# Varying a nanobody against a bdelloid ubiquitin-like domain

A phenylalanine on a target helix offered the binder an aromatic surface in a site otherwise rich in lysines and acidic residues. The target was the ubiquitin-like domain-containing protein from Bdelloidea, and the binder was a nanobody. All structures and binding effects described here were computed, not measured.

Target sequence: MVKVWVQCDKNTSEKIKIGPDSDIDDLKQKIFGKADKGKYQATYKGHVLRPSAKVPQDTTDETSIIFSKIGDGPTPGL

Starting nanobody: QVQLVESGGGSVQAGGSLRLSCAASGSVSSIVFTGWYRQAPGKQRELVAAIYGSGNTDYADFVKGRFTISRDNAKNTVYLQMNSLKPEDTAVYYCKAMKENPEYGGRFVSYWGQGTQVTVSS

Backbone model:
């Protein structure tokens, strides 16, 4: 298992345990479940990560994966 | 807004058990994470156990199968069953929830409870 930093809110992040070869789809499924994972988009260092992309191994509490619900409010990076 | 109220703390002898409850009220739809944290005097707050919106769970390594996190969706309550308690488990235990915030670009916002004291005597 490895740990990945995911943003909780503007100022905080959480470490989430996941398998060492997991992709973004696996991470979404762990957090949101199969039915809901498609509602969320992952962004890292300003770039949208595809579901098939490997989970970044270089996350920190200051540089973390950001999930946002697709279609709610202003989209980051417009 | 979400309000979180922890309960179930107290004093027990080593080897004993306690069950903590984290009752959520207010706008409780869209909670995607609930975690139990603990903080002993002079130490940083640390994650003990987490349950995700999916129902998946994570535990800190020091838990070693002694604690179980669970959720009752009908009561909007997350529990921490603590068995085989040790003096080093003495801490204030806090509940945190993460919820979707449509007004914050679809990102999340966190809420904390006020904490419940757990004291384990040798």
């Amino acid at each position: 298992m490895v740990k990945v930093w995911v943003q909780c809110d503007k100022n905080t992040s959480e470490k989430i345990k996941i398998g060492p070869d997991s992709d973004i789809d696996d991470l979404k499924q762990k957090i949101f479940g199969k039915a809901d994972k498609g509602k969320y988009q992952a962004t890292y260092k300003g770039h949208v990560l595809r579901p098939s992309a490997k989970v970044p191994q270089d996350t920190t509490d200051e540089t973390s994966i950001i999930f946002s619900k697709i279609g709610d409010g202003p989209t980051p990076g417009l | 807004q979400v309000q979180l109220v922890e309960s179930g703390g107290g004093s027990v002898q080593a080897g004993g058990s306690l069950r903590l409850s984290c009752a959520a009220s207010g706008s409780v739809s869209s909670i995607v994470f609930t975690g139990w944290y603990r903080q002993a005097p002079g130490k940083q707050r640390e994650l003990v156990a987490a349950i995700y919106g999916s129902g998946n769970t994570d535990y800190a390594d020091f838990v070693k199968g002694r604690f179980t996190i669970s959720r009752d969706n009908a009561k909007n309550t997350v529990y921490l069953q603590m068995n085989s308690l040790k003096p080093e488990d003495t801490a204030v235990y806090y509940c945190k929830a993460m919820k979707e915030n449509p007004e914050y670009g679809g990102r999340f916002v966190s809420y904390w409870g006020q904490g419940t004291q757990v004291t384990v005597s040798s």

Numbering runs sequentially along each chain rather than following an antibody scheme. Substitutions always refer to the binder, and each variant was made from the running best and compared with it.

## F108H

Binder F108, in CDR3, rested against target F32, Y40 and F67. Scoring F108H suggested much poorer binding. No reliable bound structure emerged; histidine was probably too polar to replace phenylalanine in this aromatic cluster.

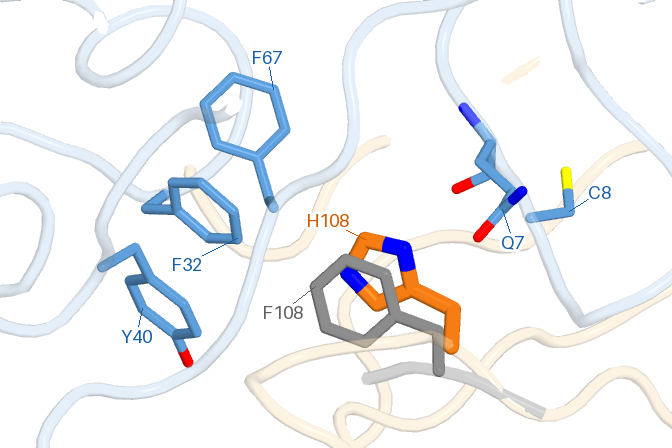
F108H is overlaid on the earlier pose near target F32, Y40 and F67, with the old side chain gray, the new one orange and target residues blue. Here and below, any dashes link polar atoms that lie close in one sampled model; the text follows the consensus of the predictions, so the two can differ.

## G53K+K99G

Binder G53, in CDR2, shared a backbone hydrogen bond with target I31, while K99 in CDR3 had no steady partner. The variant was predicted to bind better and became the running best. K53 kept the backbone bond and added a salt bridge to target D36, and G99 remained unengaged. The charge pair offered a plausible explanation, although neither substitution was tested alone.

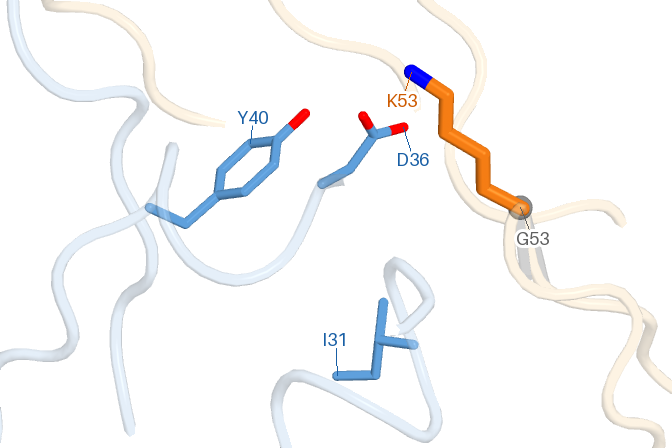
G53K is shown with target I31, D36 and Y40.

## F33Y+S54Q

Binder F33, in CDR1, lay against target E14. S54, in CDR2, hydrogen-bonded to the backbones of target K30 and I31. The predicted effect on binding was a large reduction. The model could not place the binder confidently. Both side chains grew, so crowding at either position was possible.

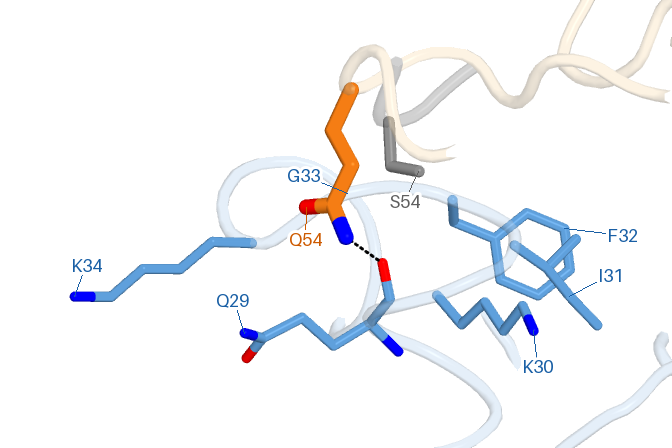
S54Q is shown beside target K30, I31 and F32.

## Y52E+V109M

Binder Y52, in CDR2, covered target I16, K30 and I31, whereas V109 in CDR3 only grazed target C8 and D9. The modelled interface was far less stable, and its geometry was uncertain. Glutamate may have suited the two isoleucines poorly, though the longer methionine could also have interfered.

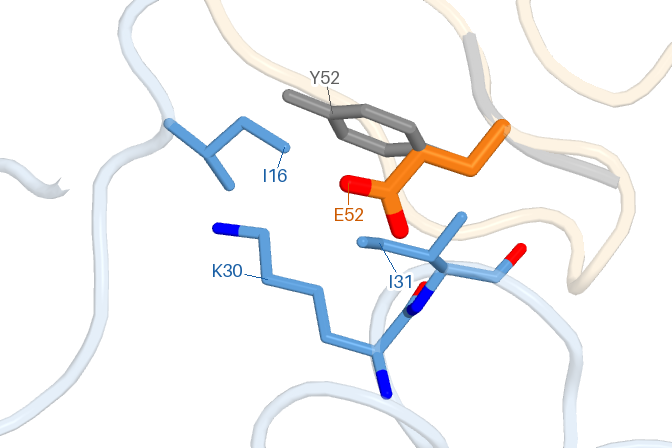
Y52E is overlaid on the earlier pose beside target I16, K30 and I31.

## V32K

Binder V32, in CDR1, sat against target F32. Scoring V32K suggested much weaker binding. Lysine still reached that ring, but binder G106 lost its backbone hydrogen bond to target K69. A long, charged side chain beside the aromatic cluster may have disturbed the seating of CDR3.

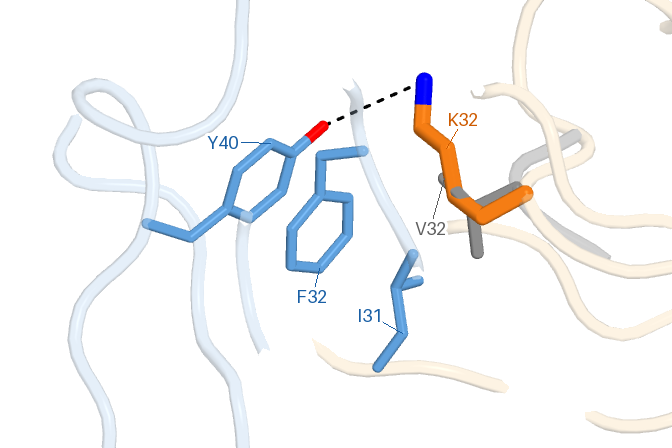
V32K is shown with target I31, F32 and Y40.

## V32P+S54H

Binder V32 touched target F32, and S54 bonded to the target backbone at K30 and I31. This variant was predicted to be far less able to bind, and it yielded no dependable pose. Proline could have distorted CDR1, or histidine could have crowded the space serine occupied.

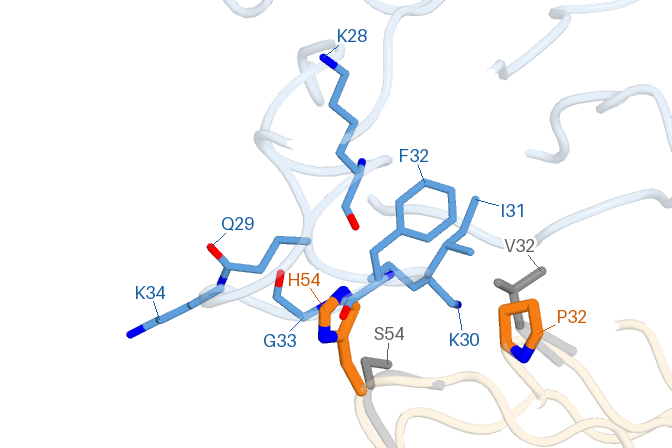
V32P and S54H are overlaid on the earlier pose near target K30, I31 and F32.

## Y52H+G105R

Binder Y52 lay across target I16, K30 and I31, and G105 in CDR3 brushed target S68, D72, G73 and P74. The computed effect was a steep drop in binding, with no trustworthy placement. Histidine offered less nonpolar surface than tyrosine, and arginine added bulk where there had been none; either could have mattered.

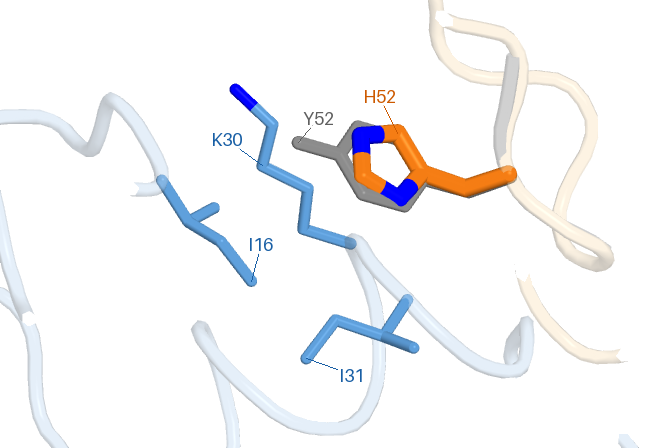
Y52H is overlaid on the earlier pose with target I16, K30 and I31.

## S54Y+N56Q

Binder S54 and N56, both in CDR2, hydrogen-bonded to the backbone of target K30. S54 also bonded to target I31, and N56 leaned against K30. The interface was predicted to be much less stable, and no convincing complex formed. Larger side chains may not have fitted so close to the target backbone.

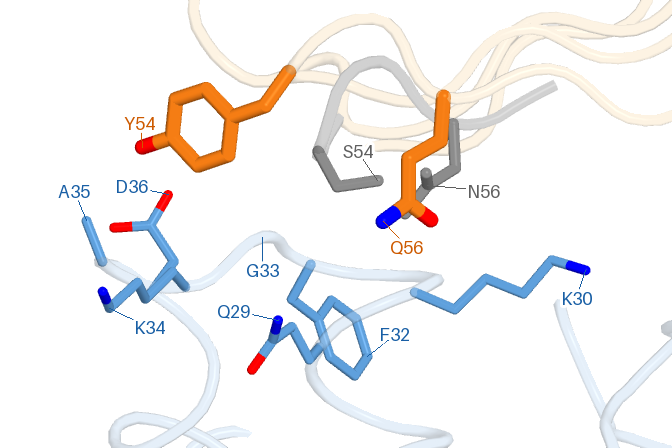
S54Y and N56Q are shown near target K30, F32 and G33.

## D58W

Binder D58, in CDR2, touched target K17 and formed a salt bridge with target K30. Scoring D58W pointed to far poorer binding, with the pose unresolved. Tryptophan removed a negative charge and put a bulky ring beside two lysines, probably a poor exchange on both counts.

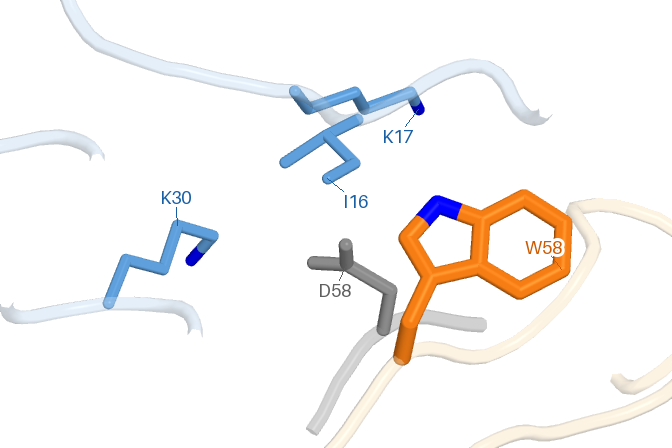
D58W is shown with target I16, K17 and K30.

## V109A

Binder V109 made only glancing contact with target C8 and D9. The V109A variant was predicted to bind better and was carried forward. Alanine touched the same residues just as lightly, so the contacts did not explain the gain.

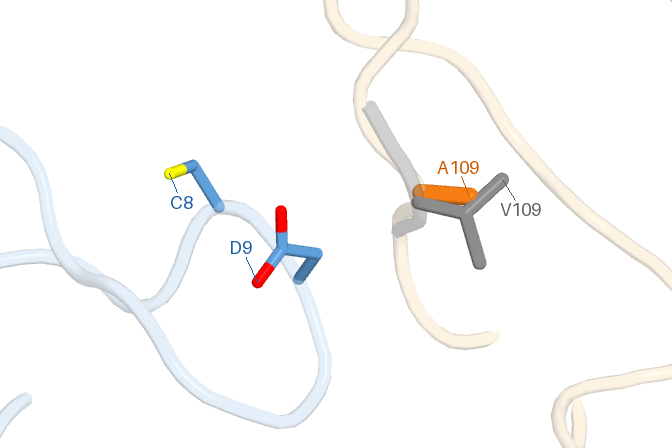
V109A is shown beside target C8 and D9.

## K96D+Y104V

In CDR3, binder K96 formed a salt bridge with target E14, and Y104 rested against target K10. The expected effect on binding was a large reduction. No credible pose was found. Aspartate would have turned attraction to E14 into repulsion, while valine offered K10 less surface, but their contributions could not be separated.

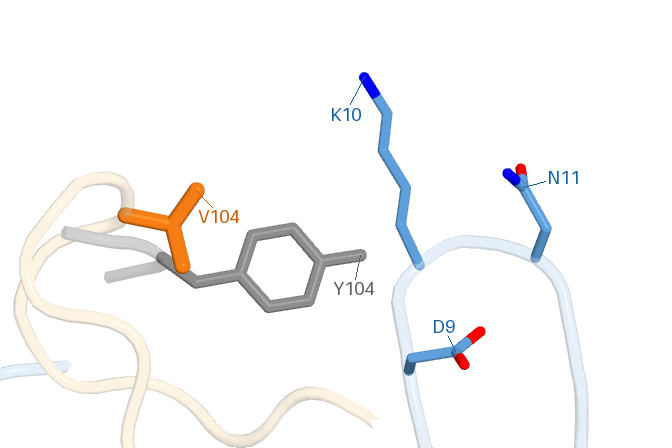
Y104V is overlaid on the earlier pose near target D9, K10 and N11.

## G105P+S110D

Binder G105 skimmed target S68, D72, G73 and P74, while S110 in CDR3 touched and hydrogen-bonded to target D9. The modelled interface became much less stable. P105 grazed only D72. D110 bonded to D9 through its backbone and gained a hydrogen bond to target T12, but its charge sat close to that of D9. Binder E100 also stopped resting against target Y40. Repulsion, a stiffened loop or both may have outweighed the new bond.

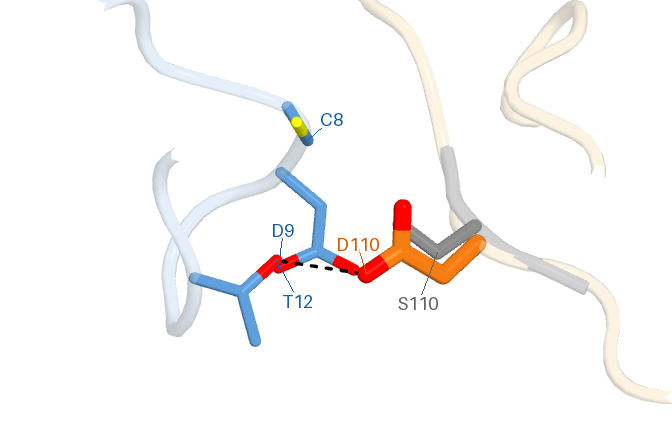
S110D is shown with target C8, D9 and T12.

## F33N+S54P

Binder F33 contacted target E14, and S54 held the target backbone at K30 and I31. Scoring suggested much poorer binding. N33 scarcely reached E14, and P54 lay against target F32 and G33 without serine's hydrogen bonds. Binder K53 also lost its backbone bond to I31, and N56 no longer leaned on K30. Proline, which lacks a backbone NH, plausibly disrupted this stretch of CDR2, although F33N may have contributed.

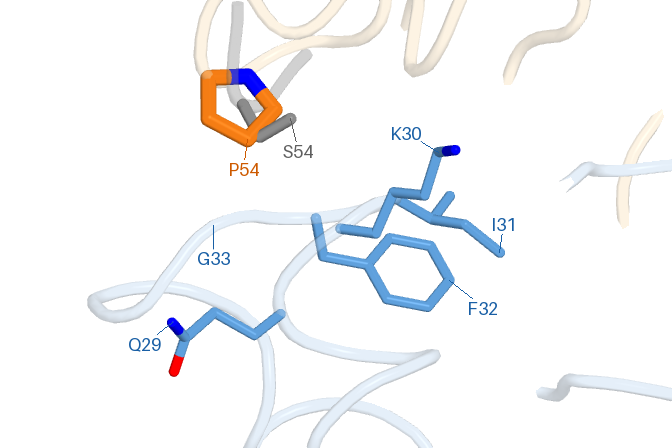
S54P is shown with target K30, I31, F32 and G33.

## S54V+E100W

Binder S54 bonded to target K30 and I31. E100, in CDR3, lay against target Y40 and K69, hydrogen-bonding to the first and forming a salt bridge with the second. The variant was predicted to be much less able to bind, and its placement was uncertain. Both substitutions removed polar groups that had partners, which may explain the loss.

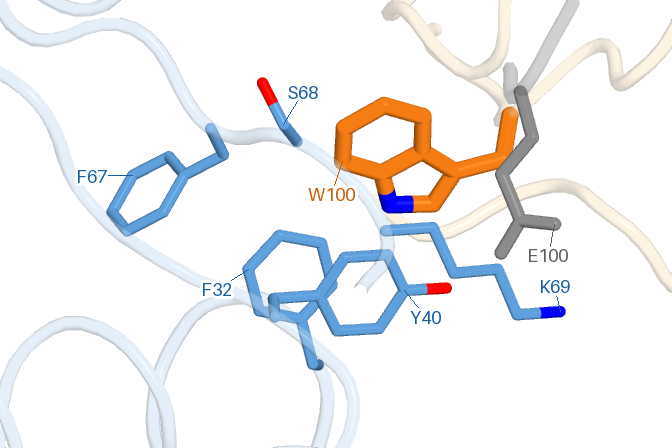
E100W is shown near target Y40, F67 and K69.

## V32I+G106S

Binder V32 touched target F32, and G106 in CDR3 shared a backbone hydrogen bond with target K69. The predicted effect on binding was a reduction. I32 kept its contact, but S106 had no steady partner. Binder S110 gained a backbone bond to target D9, while binder E100 and R107 lost their packing against target Y40 and I66, respectively. CDR3 seemed to have shifted, perhaps because it needed glycine's flexibility or because isoleucine crowded it.

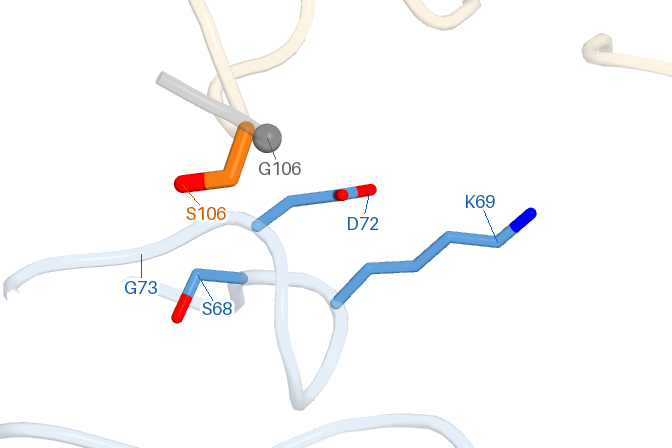
G106S is shown with target S68, K69, D72 and G73.

## F33I+N56D

Binder F33 rested against target E14, while N56 touched target K30 and hydrogen-bonded to its backbone. The interface was predicted to be more stable, and this variant became the running best. I33 contacted target I31 instead of E14, and D56 stayed against K30 but traded the hydrogen bond for a salt bridge. Both pairings made chemical sense, nonpolar with nonpolar and acid with base, but neither could be credited alone.

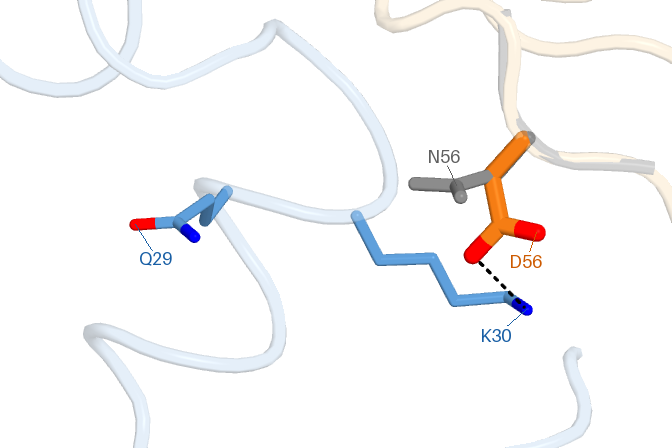
N56D is shown beside target Q29 and K30.

## What the target wants from a binder

The best design carried F33I+G53K+N56D+K99G+V109A. It was predicted to bind far better than the starting nanobody, with a confidently modelled interface.

Final nanobody: QVQLVESGGGSVQAGGSLRLSCAASGSVSSIVITGWYRQAPGKQRELVAAIYKSGDTDYADFVKGRFTISRDNAKNTVYLQMNSLKPEDTAVYYCKAMGENPEYGGRFASYWGQGTQVTVSS

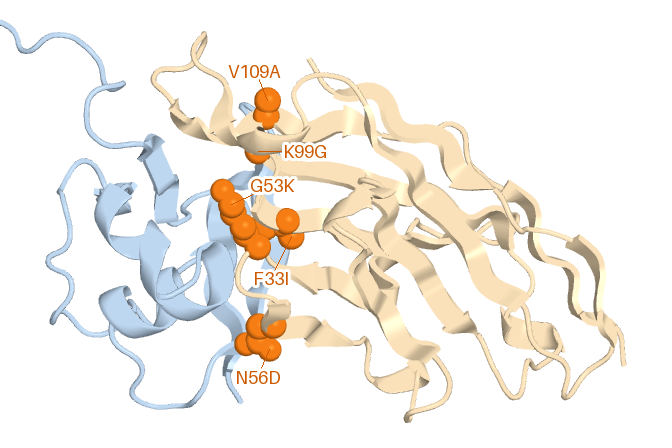
The whole final complex is shown with the target pale blue, the binder pale orange and side chains that differ from the start as orange spheres.

The predictions favored nonpolar cover for the target's hydrophobic residues. Binder F108 and V32 met target F32, while binder Y52 and I33 met target I31. Single substitutions gave the clearest warnings here: histidine at binder position 108 and lysine at 32 were both strongly disfavored.

Around this core, the predictions favored complementary charges. Binder D56 and D58 paired with target K30, binder D61 with target K17, and binder E100 with target K69. Binder K53 and K96 answered target D36 and E14. Only D58 among these was substituted alone, so support for the others was less direct.

The predictions also favored small residues where the chains approached closely: serine at binder position 54, glycine at 105 and 106, and alanine at 109. Every variant that replaced S54, G105 or G106 fared worse, though each carried a second substitution. The changes to avoid, on this evidence, were bulk or proline at those positions, loss of the aromatic side chains at binder positions 52 and 108, and acids facing target D9 or E14.